Interviewer: How does a binder grip a largely helical surface where charged side chains, hydrophobic groups and exposed backbone lie side by side? Our target is a carboxymuconolactone decarboxylase-like domain-containing protein from Natronolimnobius sp. AArcel1, and the binder is a nanobody.

Target: MNTELWTETGLTSQESECVILAIARAMDFDYQWHDHVIAARERAGLSRDTILAISREETDAIDEPNRSLVEYAFEFVETAGNISEKTHERIASEYSDNTIAGLAILAGYYVSMVHILRVLDIRLEEEFVGWELENYNS

Starting nanobody: QVQLVETGGGLVQPGGSLKLSCAASGSIPSNIDMGWYRQAPGKQRELVATMFSEDGSYSEDSVKGRFTISRDNAKNTVYLQMNSLKPEDTAVYYCNAWLSNIFNFDYWGQGTQVTVSS

In silico complex, binder last:
């Protein structure tokens, strides 16, 4: 596998954070949600409304291309990567083949991190931001 | 290895202007976000402005209307035009280059001092 795809997926930071947050939400993994809410809000400029929409799985409230990425990530988790033709076509209308490969690698990586961190019992060292940002004012 | 080099800091009177530059050298992803942070003595580093890879930008409310971020993609350089400077803007200004992915690309310059004093 090309190691450059592991380090440069072709997605912007905002797009990547959408995928990462959707994975964390779909797998109910608070550690990943917490860290990536902070990165998404404070560094990537992702709106609070978009994060709330991801948390509630209300993807119709998310603007493209982030909507298609979030929907891809939810389906990736639900089907273990057996992405439907319709979902693939939406992604392919926006992204090159190299970026599509990078997206799959990013999603697989963050699914694996959920499994690994859970097995190792890694826990937050601070108050969880909340699935609906109850404890996070930024 | 990537290096970020800030220039353009200095001493200026209140109401004056400065233009900061941050040139990135080395291998940078094309979809990198670049921006400016500042740290006043005894305070936490805070975001000033970000230039997103997709040509959007953000500026903190305290500097909005006075500071303008821009970039030259051909030179991998981001600029911060600072107008109507106030003593409260006195800080070390740091350039940052950031991309969220599997292995975060997160580089910081060494900073440039801006001092606004009569």
């Amino acid at each position: 596998m090309n190691t450059e795809l592991w380090t440069e997926t072709g997605l912007t930071s905002q797009e990547s954070e959408c995928v990462i947050l959707a994975i964390a939400r779909a797998m109910d993994f608070d550690y990943q949600w917490h860290d990536h809410v902070i990165a998404a809000r404070e560094r990537a400029g992702l709106s609070r409304d978009t994060i709330l929409a991801i948390s509630r799985e209300e993807t119709d409230a998310i603007d493209e291309p982030n909507r298609s990425l979030v929907e891809y990530a939810f389906e990736f988790v639900e089907t273990a990567g057996n992405i439907s033709e319709k979902t693939h076509e939406r992604i392919a209308s926006e992204y090159s083949d190299n970026t599509i490969a990078g997206l799959a690698i990013l999603a697989g990586y963050y699914v694996s991190m959920v499994h690994i961190l859970r097995v190792l019992d890694i826990r937050l060292e601070e108050e969880f931001v909340g699935w609906e940002l109850e404890n996070y004012n930024s | 290895q990537v290096q970020l080099v800030e220039t353009g800091g200095g001493l200026v009177q209140p109401g004056g202007s400065l233009k900061l530059s941050c040139a990135a050298s080395g291998s940078i992803p094309s979809n990198i976000d670049m921006g400016w942070y500042r740290q006043a003595p005894g305070k936490q580093r805070e975001l000033v402005a970000t230039m997103f890879s997709e040509d959007g930008s953000y500026s903190e409310d305290s500097v909005k209307g006075r500071f303008t971020i821009s970039r030259d993609n051909a030179k991998n350089t981001v600029y911060l035009q600072m107008n109507s400077l106030k003593p409260e803007d006195t800080a070390v200004y740091y350039c940052n280059a950031w991309l969220s992915n599997i292995f975060n690309f997160d580089y910081w310059g060494q900073g440039t001092q801006v001092t606004v004093s009569s």

Designer: It has to match each patch chemically. Every structure and binding verdict here is a prediction, untested by experiment. Numbering is sequential along each chain, with no antibody scheme. Each step alters the parent, our best design so far.

Interviewer: Is p.Ser30Arg/p.Asn96Leu an upgrade over the starting nanobody?

Designer: No, a predicted downgrade. In CDR3, Asn96 hydrogen-bonds to the target's Arg43, which leucine cannot do. In CDR1, Ser30 grazes the target's Glu8, while arginine finds no lasting partner. The binder also shifts position. We keep the parent.

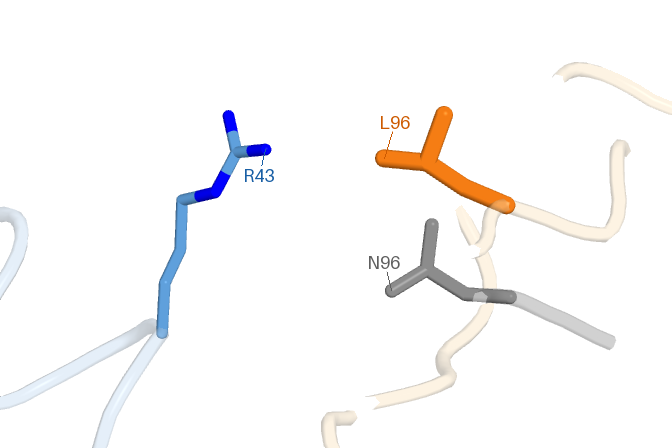
The p.Asn96Leu site beside Arg43, with the old side chain gray, the new one orange and the target blue. Throughout, dashed lines are the polar contacts of just the one model drawn; the text follows the consensus of the predictions, so the two can differ.

Interviewer: Does p.Asn31Lys/p.Phe105Leu loosen the hold on the target?

Designer: No, the modelled hold becomes firmer, and both are carried forward. CDR1's Asn31 hydrogen-bonds to the backbone of target Leu11; lysine instead lies against Gly10, Leu11 and Thr12, a loop its long side chain may suit. CDR3's Leu105 brushes target Thr7, where phenylalanine has no stable contact. The binder also gains hydrogen bonds from Ser30 to Glu8 and from framework Tyr37 to Arg43.

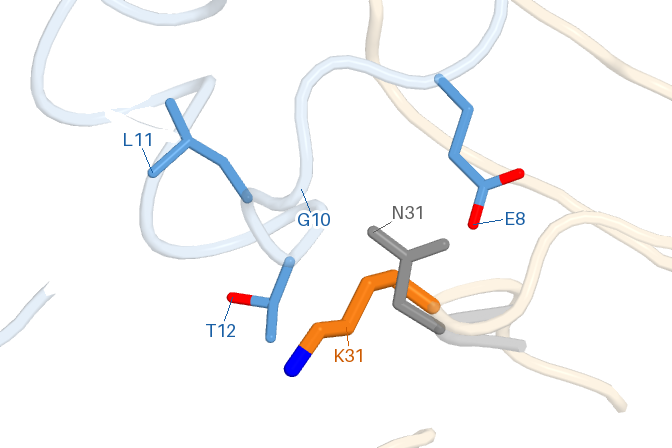
The p.Asn31Lys site with target Glu8, Gly10, Leu11 and Thr12.

Interviewer: Is the p.Trp98Tyr/p.Asn101Gly variant going to bind worse?

Designer: No, it is expected to bind better and becomes the parent. In CDR3, Trp98 rests against target Ser13, Arg43 and Ala44, while tyrosine keeps only Arg43. Asn101 hydrogen-bonds to the target's Thr7 backbone; glycine instead bonds through its own backbone to Tyr110. Losing a side chain may let the loop settle better, though either substitution could be responsible.

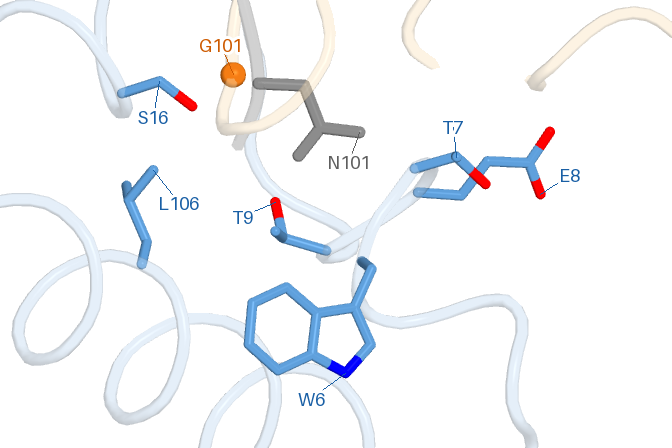
The p.Asn101Gly site with target Trp6, Thr7, Glu8, Thr9, Ser16 and Leu106.

Interviewer: True or false: p.Tyr98Phe/p.Leu99Ile makes it a weaker binder.

Designer: True, much weaker in the prediction, so the parent stays. Phenylalanine still leans on Arg43, but isoleucine gives up Leu99's packing against target Thr12 and only skims Thr7 and Ser13. The binder moves, and CDR1 loses contacts. Branching next to the backbone may fit poorly at 99.

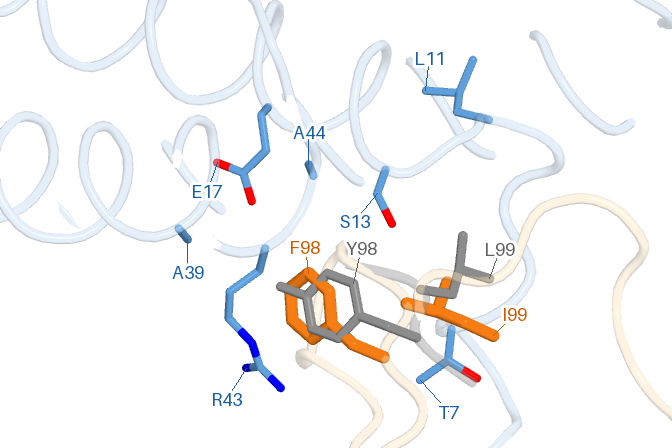
The p.Tyr98Phe/p.Leu99Ile sites with target residues including Thr7, Ser13 and Arg43.

Interviewer: Tell me plainly whether p.Ser100Asn/p.Phe103Asn helps or harms.

Designer: It harms predicted binding, and we drop it. Both serine and asparagine at CDR3 position 100 hydrogen-bond to target Ser13 and Glu17. At 103, both phenylalanine and asparagine just brush Trp6 and Thr7. Such similar contacts leave the decline unexplained.

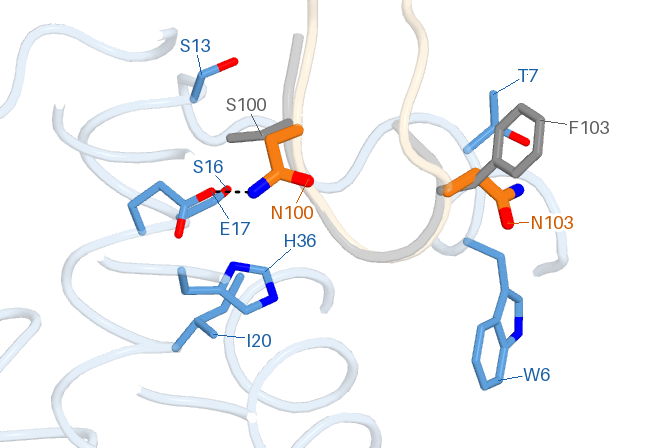
The p.Ser100Asn/p.Phe103Asn sites with target residues including Trp6, Ser13 and Glu17.

Interviewer: Could p.Asp33Ser/p.Ile102Val boost affinity?

Designer: No, computed affinity falls sharply, so neither is kept. CDR1's Asp33 lightly touches target Ser13, and serine loses that. CDR3's Ile102 nestles against target Trp6, Ile105, Leu106 and Tyr109, as does valine. The smaller residue may fill this hydrophobic patch less well, but the contacts hardly explain so large a loss.

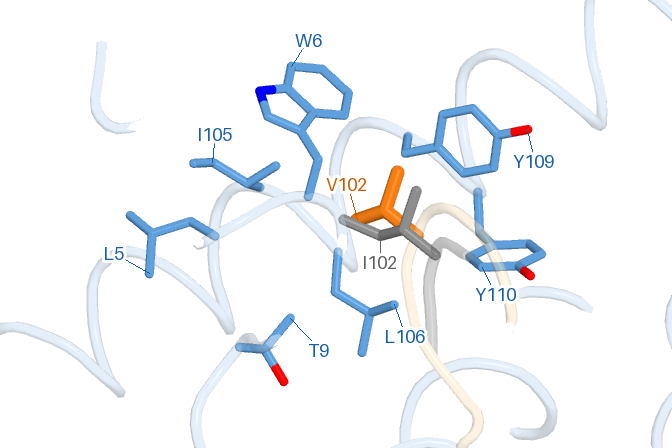
The p.Ile102Val site with target residues including Trp6, Ile105, Leu106 and Tyr109.

Interviewer: Is p.Pro29Leu/p.Gly101Ser an upgrade?

Designer: No, the prediction is a large downgrade, and the parent stands. CDR1's Pro29 sits against target Glu8, a contact leucine loses. Serine forfeits Gly101's hydrogen bond to Tyr110 and only grazes its surroundings. Proline's rigidity and glycine's freedom may each help shape their loops.

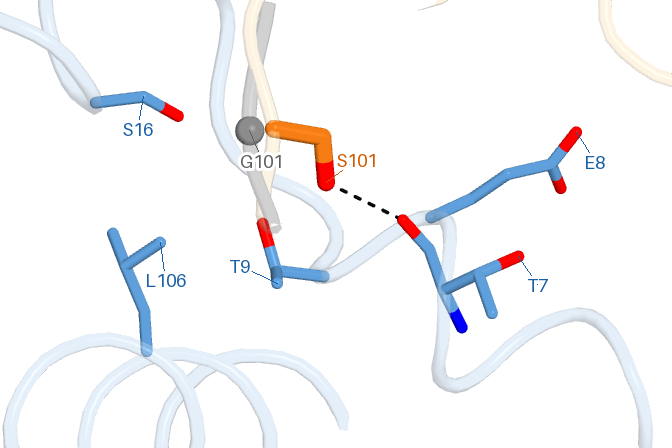
The p.Gly101Ser site with target Thr7, Glu8, Thr9, Ser16 and Leu106.

Interviewer: Does p.Asp33His/p.Asn96Gln reduce the hold?

Designer: Yes, greatly in the model, so we discard it. Histidine turns the light touch on Ser13 into a hydrogen bond, but glutamine loses Asn96's bond to Arg43, and binder Glu54 leaves Thr12. Since leucine also loses the Arg43 bond, position 96 probably needs the right length as well as polarity.

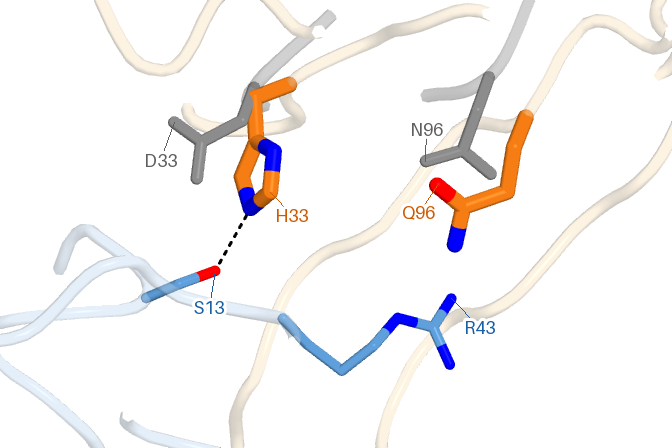
The p.Asp33His/p.Asn96Gln sites with target Ser13 and Arg43.

Interviewer: Will p.Glu54Lys/p.Asn104Pro bind worse?

Designer: No, better by prediction, and this is the new parent. CDR2's Glu54 lies against Thr12 but puts a negative charge near the target's Glu15. Lysine keeps the packing and replaces that repulsion with a salt bridge. This is the likelier explanation, although CDR3 position 104, without lasting target contact before or after, could contribute through proline's stiffness.

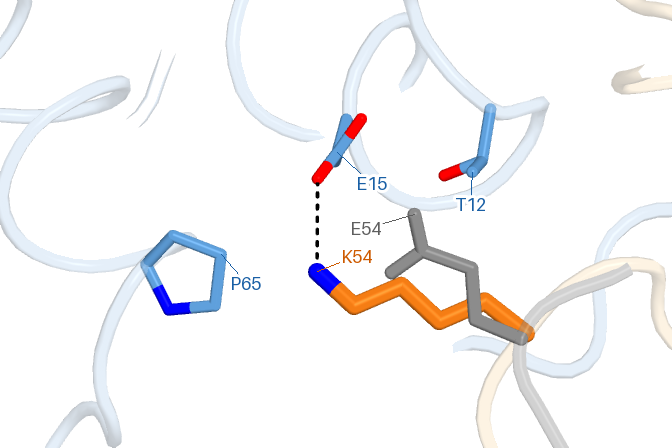
The p.Glu54Lys site with target Thr12, Glu15 and Pro65.

Interviewer: True or false: p.Ser30His/p.Tyr98Gln weakens binding.

Designer: True, predicted binding is far weaker, and the parent remains. Ser30 only grazes Glu8, whereas Tyr98 rests on Arg43. The variant has no reliable placement, so its contacts are unknown. Glutamine may lack the flat surface an aromatic ring offers arginine.

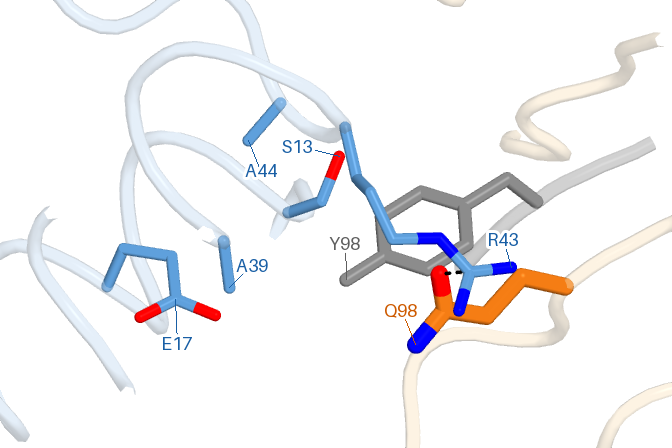
The p.Tyr98Gln site with target residues including Ala39, Arg43 and Ala44.

Interviewer: Does p.Ser53Pro/p.Tyr98Arg help or harm?

Designer: It harms severely in the model and is set aside. CDR2's Ser53 brushes Thr12 and Tyr98 meets Arg43 in the parent, but no trustworthy complex emerges for the variant. Arginine could repel Arg43, and proline could distort CDR2.

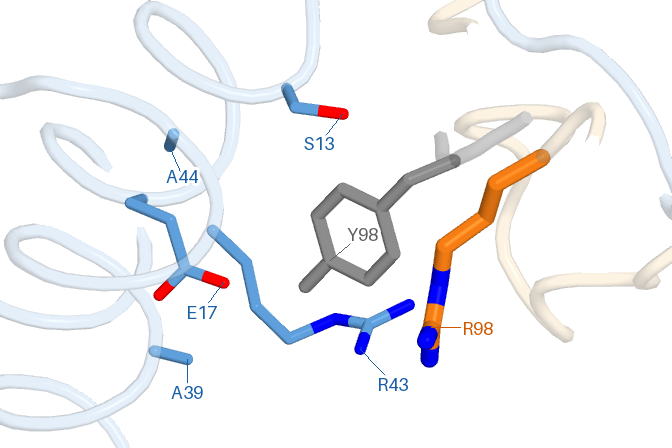
The p.Tyr98Arg site with target residues including Glu17, Arg43 and Ala44.

Interviewer: Could p.Ser53Asn/p.Gly101Pro boost binding?

Designer: No, expected binding drops steeply, so we retain the parent. Asn53 skims Ser13 as well as Thr12. Pro101 preserves the backbone bond to Tyr110 and adds packing against target Ser16 and Ile20. Yet the binder shifts, separating its Pro29 from Glu8, Lys31 from Leu11 and Lys54 from Thr12. Local gains apparently come at a cost elsewhere.

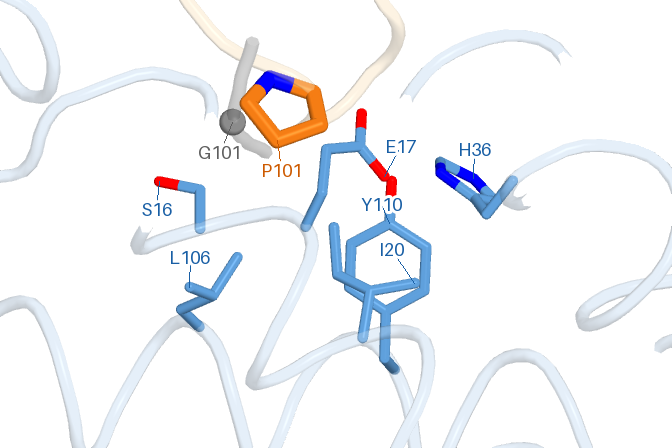
The p.Gly101Pro site with target residues including Ser16, Ile20 and Tyr110.

Interviewer: Is p.Phe52Trp/p.Tyr98Ser an upgrade?

Designer: No, a major predicted downgrade, and neither is adopted. CDR2's Phe52 lies against target Ala44 and Gly45, next to Tyr98's partner Arg43. The variant cannot be positioned with confidence. Tryptophan may be too bulky, and serine again removes the ring at 98.

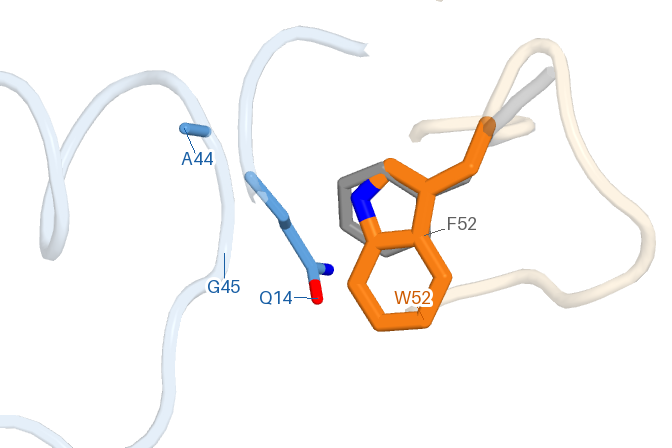
The p.Phe52Trp site, laid onto the parent's pose, with target Gln14, Ala44 and Gly45.

Interviewer: Does p.Lys54Asp/p.Gly101Asn loosen the hold?

Designer: Yes, the computed hold is reduced, leaving the parent in place. Aspartate loses both Thr12 and the Glu15 salt bridge, consistent with a preference for positive charge there. Asn101 trades the Tyr110 bond for its earlier one to Thr7's backbone, and binder Phe103 loses its packing on Trp6.

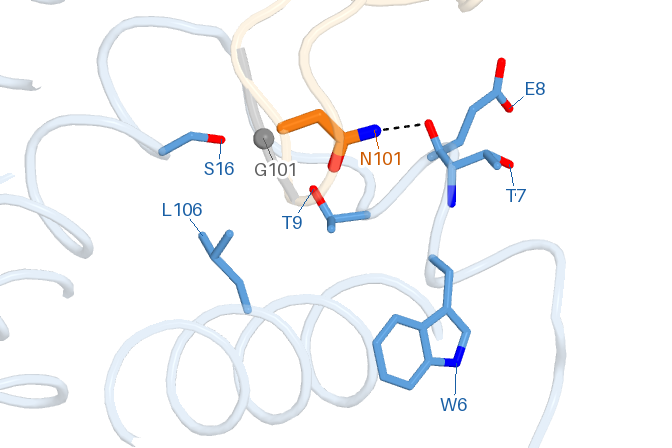
The p.Gly101Asn site with target residues including Trp6, Thr7 and Leu106.

Interviewer: Is p.Pro29Gly/p.Ser100Pro going to bind worse?

Designer: Yes, far worse by prediction, with no dependable binding arrangement, so it is dropped. In the parent, Pro29 meets Glu8, and Ser100 hydrogen-bonds to Ser13 and Glu17. Proline at 100 has neither a hydroxyl nor a backbone NH to donate, and glycine may loosen CDR1.

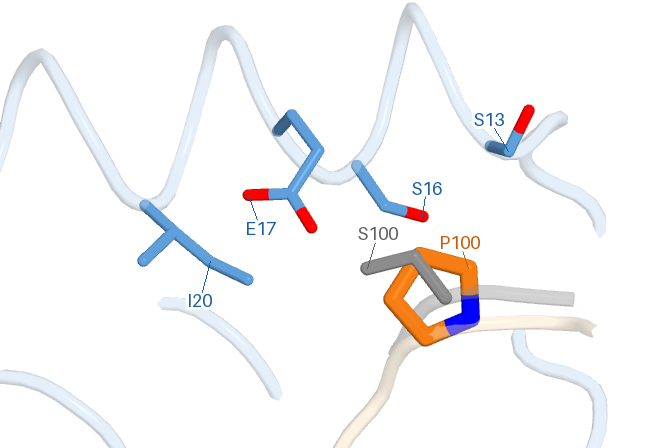
The p.Ser100Pro site with target Ser13, Ser16, Glu17 and Ile20.

Interviewer: Which design comes out best?

Designer: The one carrying p.Asn31Lys/p.Glu54Lys/p.Trp98Tyr/p.Asn101Gly/p.Asn104Pro/p.Phe105Leu. Its interface is modelled confidently, and its predicted binding is far better than the starting nanobody's.

Its sequence: QVQLVETGGGLVQPGGSLKLSCAASGSIPSKIDMGWYRQAPGKQRELVATMFSKDGSYSEDSVKGRFTISRDNAKNTVYLQMNSLKPEDTAVYYCNAYLSGIFPLDYWGQGTQVTVSS

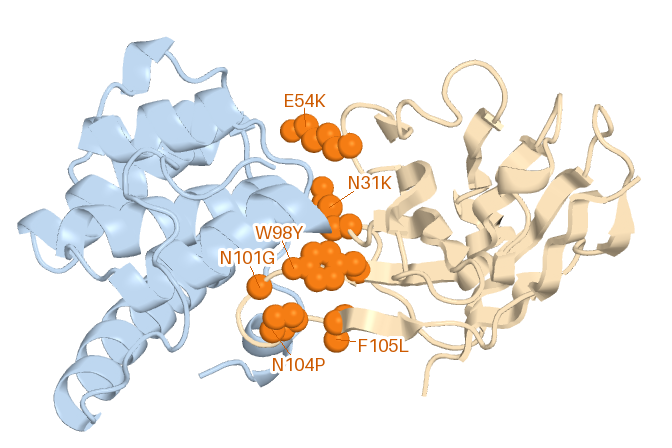
The whole final complex, target pale blue and binder pale orange, with side chains that differ from the start as orange spheres.

Interviewer: So what does this target want from a binder?

Designer: Substitutions come in pairs, so individual preferences are inferences. The predictions favor surrounding target Arg43 with a ring at 98, preferably tyrosine, hydrogen bonds from Asn96 and Tyr37, and a salt bridge from Asp106. They favor hydrophobic Ile102 and Phe103 at the target's Trp6 patch, Ser100 bonding to Ser13 and Glu17, and glycine at 101 by Tyr110. Pro29, Lys31 and Leu99 cover the target's stretch from Glu8 to Thr12, Phe52 covers Ala44 and Gly45, and Lys54 supplies positive charge opposite Glu15. They argue against an acid at 54, a nonaromatic residue at 98, proline at 100, any side chain tried at 101, and new contacts that displace the rest of the interface.